# Exploring a minibinder's interface with CutA

The target is the divalent-cation tolerance protein CutA from Synechococcus elongatus.

Target sequence: MAEPSPLVETPDLRLLLTTVATEAEAQQLAQAAVEAGLAACVSITPIQSCYRWQGAIALDTEQQLSFKTTADRLESLQQWLQAQHPYDLPECLVLTPIASSAAYGDWLRSSLS

Starting minibinder: NPALNYRQYQRLMGALRKLQELRDQGEALGDESIVSRAEAKIEVAENVLEEAEAGAVPPNVDEILDKLYQAVLDLVEAVRRARQ

Predicted starting complex, target first:
Amino acid sequence: MAEPSPLVETPDLRLLLTTVATEAEAQQLAQAAVEAGLAACVSITPIQSCYRWQGAIALDTEQQLSFKTTADRLESLQQWLQAQHPYDLPECLVLTPIASSAAYGDWLRSSLS
Amino acid sequence: NPALNYRQYQRLMGALRKLQELRDQGEALGDESIVSRAEAKIEVAENVLEEAEAGAVPPNVDEILDKLYQAVLDLVEAVRRARQ
């Protein structure tokens, strides 16, 4: 079958989202995760978060990490992050991309093998 | 009296719990260096918590939290090496 669309389904890809308080923590976690072969790439994004804390509404700046990885590495990444994360109760949200370009998906998988 | 903001609280309690776990792991390994290092940092974390509960925090609390986190990472590595 011809493949006219550039997108291919990716049931094996995962994004893990977490946040840390400081840029230094974010850079340290991102670098270590890539060096350990737990993520192909980690995006670091400064964000503002709005939430309730002790009865009041807080608005803070923090650093969001998006770990690009695969399903077979996800459990190891999560366990590693539990040991390494500075927070007592860190955000841990997992997303499954429905598709990627073939070339990008191939790169991600090969970076972890 | 807002002594710690959410992020400071999360970093303090995260460090405290991890240091307690690392002290316990050092005890199980019979490694007095790990235990002593963890206990010293637990005391630092507990002092910050006590001050926060009394309505005050050190003006350098973020620096203290940075050092506590580095100590956690160093001790995680020390336990890993001791288990090899």
């Amino acid at each position: 079958m011809a493949e006219p669309s550039p997108l291919v389904e990716t049931p094996d890809l995962r994004l893990l989202l977490t946040t840390v308080a400081t840029e230094a923590e974010a850079q340290q976690l991102a670098q270590a995760a890539v060096e350990a072969g737990l993520a192909a790439c980690v995006s670091i994004t400064p964000i503002q978060s709005c939430y309730r804390w002790q009865g009041a509404i807080a608005l803070d700046t923090e650093q969001q990490l998006s770990f690009k990885t695969t399903a077979d590495r996800l459990e190891s990444l999560q366990q590693w992050l539990q040991a390494q994360h500075p927070y007592d109760l860190p955000e841990c949200l997992v997303l499954t991309p429905i598709a990627s370009s073939a070339a990008y998906g191939d790169w991600l998988r090969s970076s972890l093998s | 009296n807002p002594a710690l903001n959410y992020r400071q609280y999360q970093r303090l309690m995260g460090a405290l719990r991890k240091l307690q776990e690392l002290r316990d792991q050092g005890e199980a390994l019979g490694d007095e260096s790990i235990v002593s290092r963890a206990e010293a940092k637990i005391e630092v974390a507990e002092n910050v918590l006590e001050e926060a509960e009394a309505g005050a925090v050190p003006p350098n609390v973020d620096e203290i939290l940075d050092k506590l986190y580095q100590a956690v990472l160093d001790l995680v590595e020390a336990v890993r090496r001791a288990r090899q």

Every structure and binding effect here comes from a computer model's assessment of the interface, not from measurement.

## Beside CutA's P86–D88 loop

The first design makes the mutation A15V in the binder's helix 1, where alanine only grazes CutA's P86. Predicted affinity decreases, so the starting sequence remains the working design. Valine grazes P86 just as lightly, and the contacts do not explain the loss.

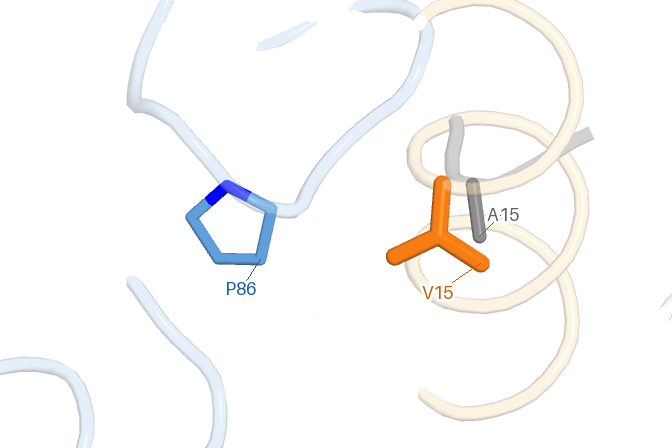
A15V beside CutA's P86, with the old side chain gray, the new one orange and the target blue. Only one of the repeated predictions is pictured each time, with dashes for its possible hydrogen bonds; the text counts only contacts that most of the models share.

M13R+L73S changes a helix 1 methionine resting against CutA's D88 and a helix 3 leucine resting against its Q84. The pair is expected to hurt and is dropped. Arginine touches D88 without forming a salt bridge, while serine trades the Q84 contact for a hydrogen bond to CutA's Q28. Binder K18 also loses its hold on the target's A83 and Y87 backbone. Either mutation could be responsible.

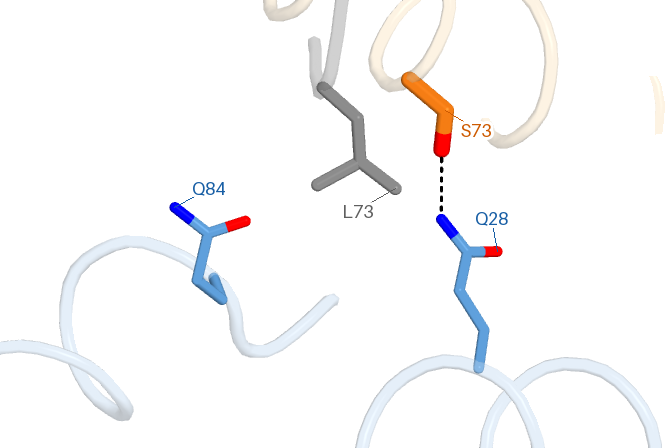
L73S with CutA's Q28 and Q84.

## The N-terminal loop and helix 1

N1P+N5D alters the binder's opening loop, where N1 has no stable partner and N5 only brushes CutA's W53. Predicted affinity increases, and both mutations enter the working design. P1 now lies against CutA's Q54, while D5 still just brushes W53. The new contact, or proline's stiffness, may steady this end of the chain, though neither mutation is tested alone.

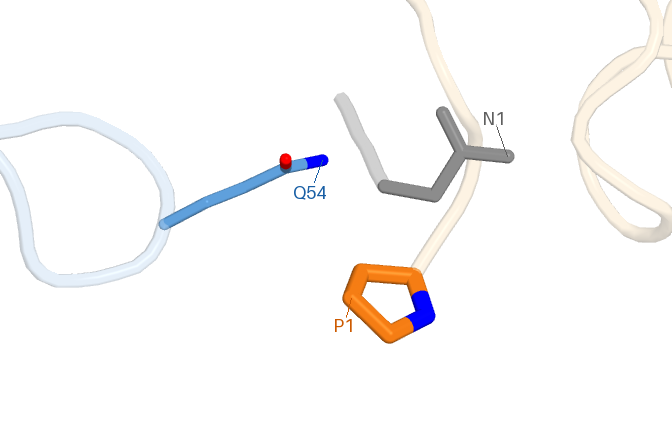
N1P near CutA's Q54, with the old binder laid onto the new pose.

M13F puts an aromatic ring in place of the methionine lying against CutA's D88. It is predicted to be harmless, with no clear gain, so methionine stays. Phenylalanine makes the same contact, suggesting that the ring finds nothing extra to grip.

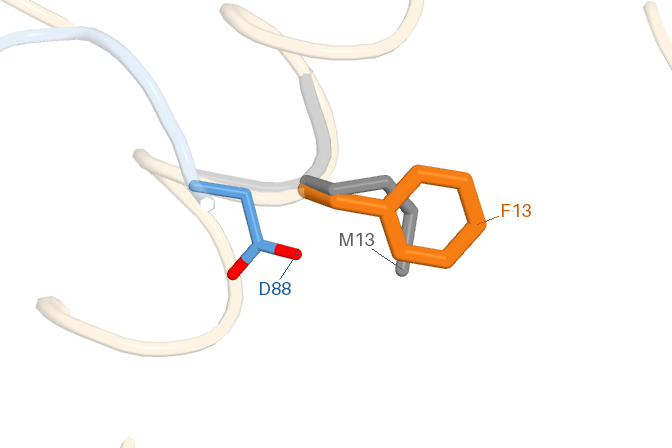
M13F beside CutA's D88.

R7E reverses the charge of a helix 1 arginine that touches CutA's A21, forms a salt bridge with D60 and hydrogen-bonds to the T61 backbone. Predicted affinity is about unchanged, and R7 is retained. Glutamate still touches A21 and D60, but gives up both polar interactions and brings negative charge near the target's D60 and E62. The contacts do not explain why this is tolerated.

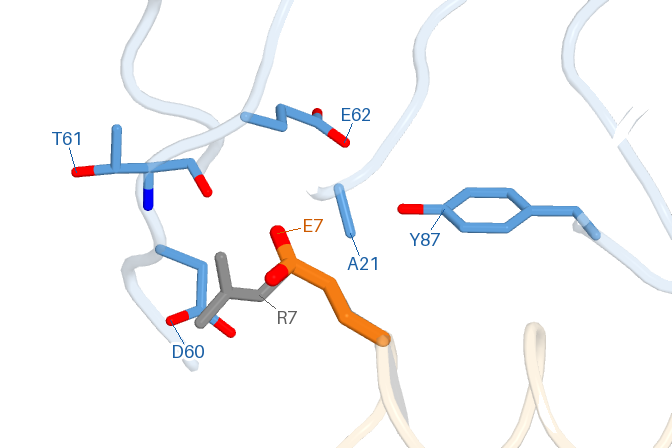
R7E among CutA's A21, D60, T61 and E62.

Y6V+G14M shrinks one helix 1 residue and enlarges another. Y6 sits against CutA's Y51 and W53, while G14 skims its P86, Y87 and D88. Predicted affinity decreases sharply, and the pair is discarded. Valine keeps both aromatic neighbors and methionine presses against the loop, but binder K18 loses its hydrogen bonds to the target's H85 and Y87 backbone. Binder R7 now touches Y87, and binder D5 approaches CutA's similarly charged D60. Bulk at position 14 may displace the helix, although the smaller residue at 6 could also contribute.

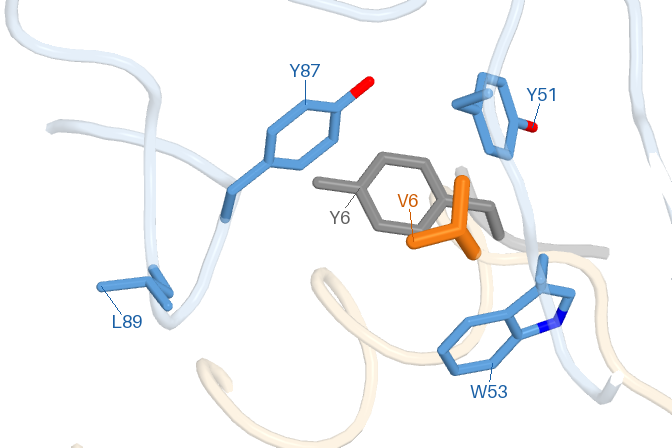
Y6V with CutA's Y51, W53, Y87 and L89.

Y6R replaces that same tyrosine, beside CutA's Y51 and W53, with a long, positively charged side chain. This is predicted to be helpful, and R6 joins P1 and D5 in the working design. Arginine keeps both aromatic contacts and adds a hydrogen bond to Y51 and a salt bridge to CutA's E62. It probably suits a site where rings and an acid lie together, even though binder D5 again ends up near the target's D60.

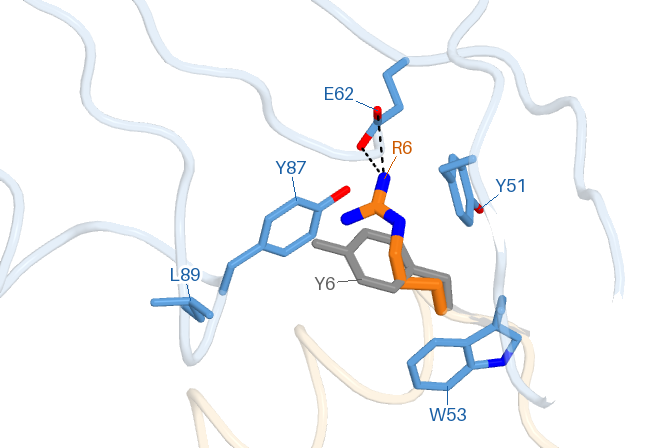
Y6R with CutA's Y51, W53 and E62.

## Helix 3 and the bonds to CutA's backbone

D62E lengthens an acidic residue in the binder's helix 3 that has no lasting contact with CutA. Predicted affinity holds steady, and the mutation is not kept. Glutamate finds no partner either, which likely explains the indifference.

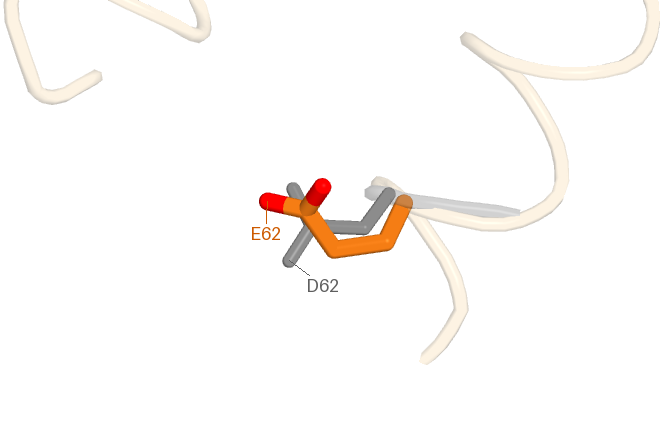
The binder's D62E, with no target residue near enough to draw.

In L4V+R17Y, the loop residue L4 starts with a backbone hydrogen bond to CutA's W53. R17, in helix 1, holds the target's D88 through both a salt bridge and a hydrogen bond to its backbone. The combination is expected to hurt badly and is set aside. V4 hardly reaches W53, Y17 merely leans on D88, and binder P2 loses a backbone hydrogen bond to CutA's Q54. Lost polar interactions are the likely cause, but the cost cannot be divided between the mutations.

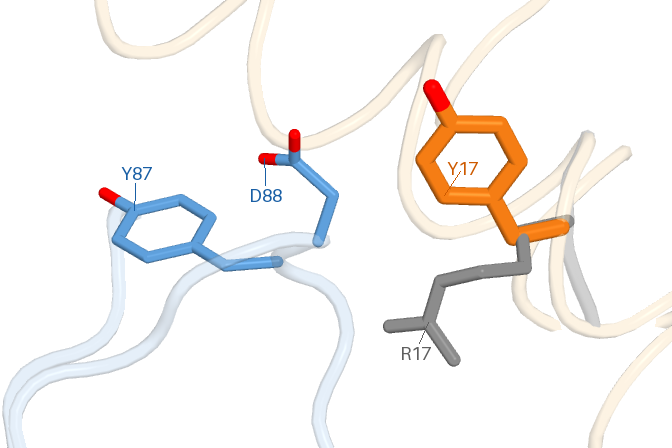
R17Y beside CutA's Y87 and D88.

Y69M replaces a helix 3 tyrosine that lies against CutA's E25 and P86 and hydrogen-bonds to the Q84 backbone. The result is a large decrease in predicted affinity, so tyrosine stays. Methionine retains only the P86 contact. Farther away, binder P1 and P2 let go of the target's Q54, and binder K18 leaves A83. Tyrosine's ring and hydroxyl, both absent from methionine, may therefore help seat the whole binder.

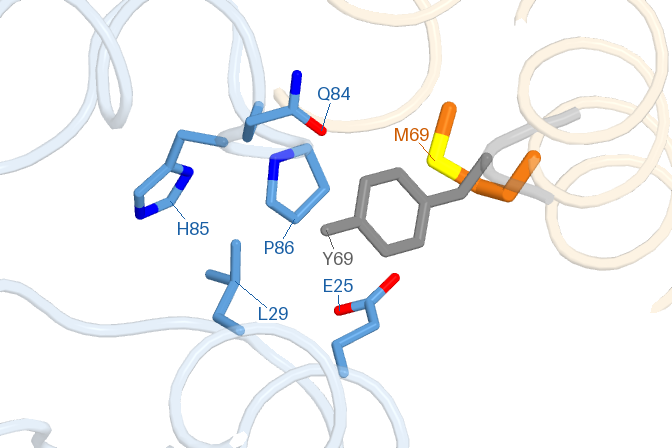
Y69M with CutA's E25, Q84 and P86.

Q10Y+V76T changes both contacting helices. Q10 nestles against CutA's Y87 and L89, hydrogen-bonds to the backbone of D88 and L89, and shares a further main-chain bond with D88. V76 only skirts the target's A83 and Q84. Together the mutations are predicted to be harmful, and neither is adopted. Y10 keeps the packing and main-chain bond and also reaches CutA's W53, but loses the other hydrogen bonds. T76 just brushes Q84. Losing glutamine's amide is a plausible cause, though V76T may contribute.

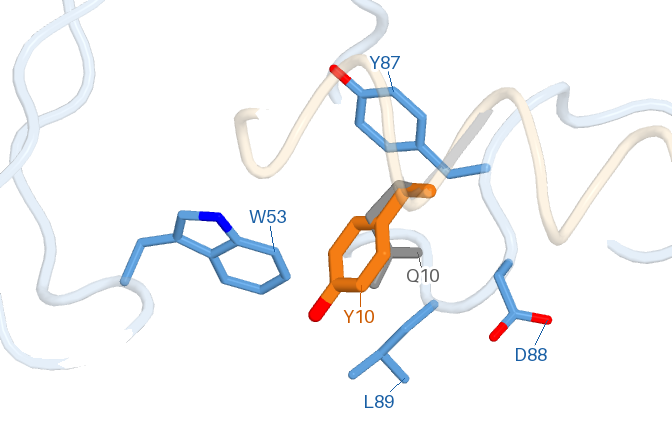
Q10Y among CutA's W53, Y87, D88 and L89.

## Helix 1 along CutA's strands and loop

R6L swaps in leucine for the arginine that engages CutA's Y51, W53 and E62. Predicted affinity decreases, leaving R6 in place. Leucine touches both rings but can make neither the Y51 hydrogen bond nor the E62 salt bridge, suggesting that arginine's advantage lies in its polar tip.

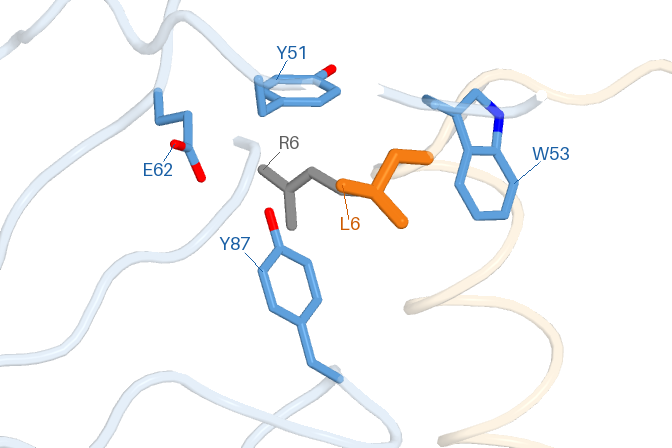
R6L with CutA's Y51, W53 and E62.

R7Y+M13V changes the arginine contacting CutA's A21, D60, T61 and E62, along with the methionine beside its D88. This design is predicted to be very harmful and goes no further. Y7 touches the target's A21, D60, E62 and Y87 and hydrogen-bonds to E62, but the D60 salt bridge and T61 bond disappear. V13 still meets D88. Binder P1 and P2 release CutA's Q54, and binder D5 is no longer near D60. The N-terminal end may be shifting, through either mutation or both.

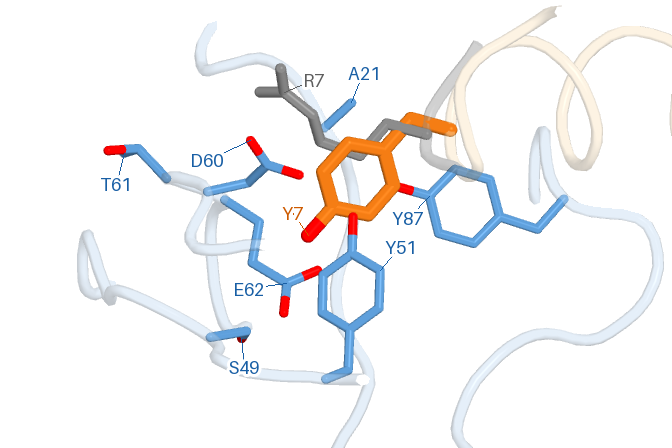
R7Y among CutA's A21, D60, T61, E62 and Y87.

R6F offers CutA's Y51 and W53 an aromatic partner in place of the arginine that touches both and pairs with E62. The swap is expected to hurt, so the working design keeps R6. Like leucine, phenylalanine preserves the ring contacts without the hydrogen bond or salt bridge. Packing alone appears to leave this site partly unsatisfied.

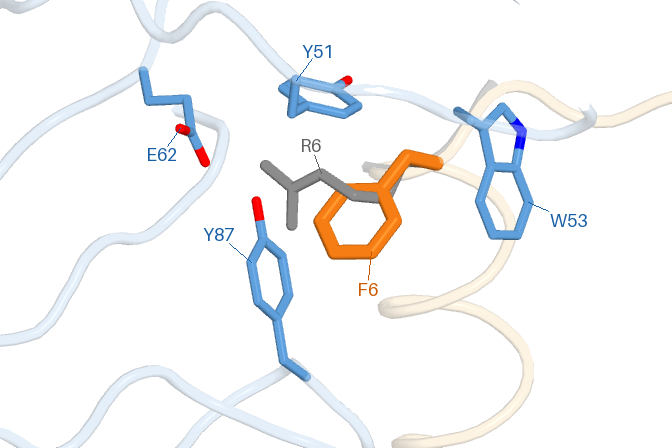
R6F with CutA's Y51, W53 and E62.

G14V adds a branched side chain where the binder's glycine passes close to CutA's P86, Y87 and D88. Predicted affinity decreases steeply, and glycine stays. The binder cannot be placed reliably, so there are no new contacts to interpret. Crowding against the loop would fit both this result and the earlier design containing G14M.

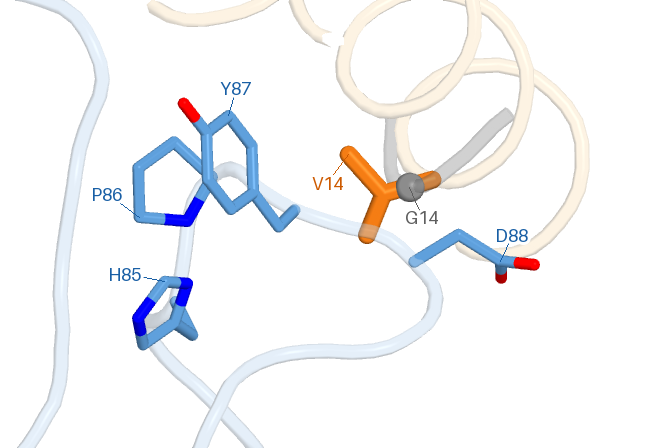
G14V beside CutA's H85, P86, Y87 and D88.

R7E is tried again, now with arginine at binder position 6. Here R7 touches CutA's A21 and E62, pairs with D60 and bonds to the T61 backbone. This time the mutation is predicted to be harmful, and it is rejected. Glutamate keeps only the A21 packing and sits near the negative D60 and E62. Since the two backgrounds differ only by Y6R, one possibility is that R6's bridge to E62 leaves less freedom to accommodate the repulsion.

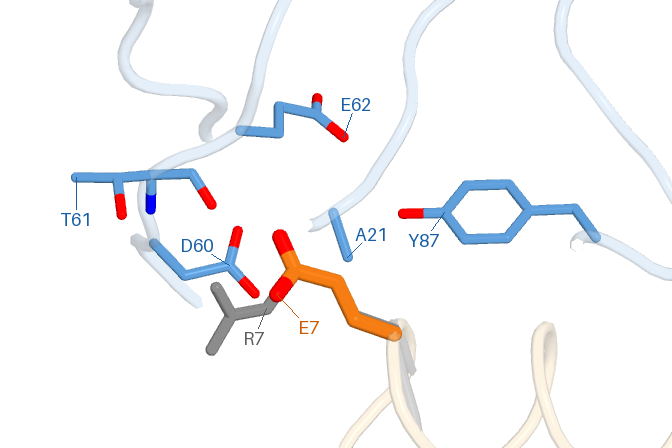
R7E with CutA's A21, D60, T61, E62 and Y87.

## The whole interface

The best design carries N1P+N5D+Y6R. Its predicted affinity is far higher than the starting binder's, and its interface is modelled with confidence.

Final minibinder: PPALDRRQYQRLMGALRKLQELRDQGEALGDESIVSRAEAKIEVAENVLEEAEAGAVPPNVDEILDKLYQAVLDLVEAVRRARQ

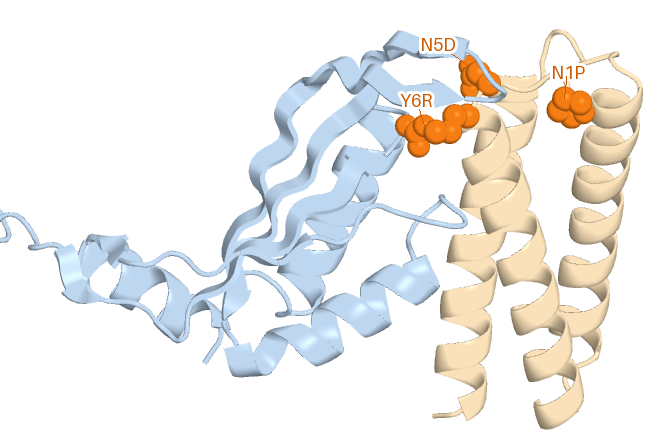
The final complex, with CutA pale blue, the binder pale orange and side chains that differ from the start as orange spheres.

Along CutA's strands, the predictions favor arginine at binder position 6, where it can lie against Y51 and W53 while reaching E62. Tyrosine, leucine and phenylalanine all do less well. With R6 present, arginine is also preferred over glutamate at position 7, facing the target's D60.

Along CutA's H85–L89 loop, they favor a close fit and hydrogen bonds to the backbone. Single mutations support glycine at binder position 14, alanine over valine at 15, and tyrosine at 69, which bonds to the target's adjoining Q84. Paired mutations suggest, less firmly, keeping the binder's Q10 amide, R17 charge and L73 packing. Binder Y9, R11 and K18 also contact CutA but are never varied, while position 13 accepts methionine or phenylalanine.

At the binder's N terminus, P1 and D5 are favored as a pair, with the loop's backbone bonded to CutA's W53 and Q54. Above all, the predictions argue against adding bulk at position 14 and against trading the polar interactions at 6 and 69 for side chains that only pack.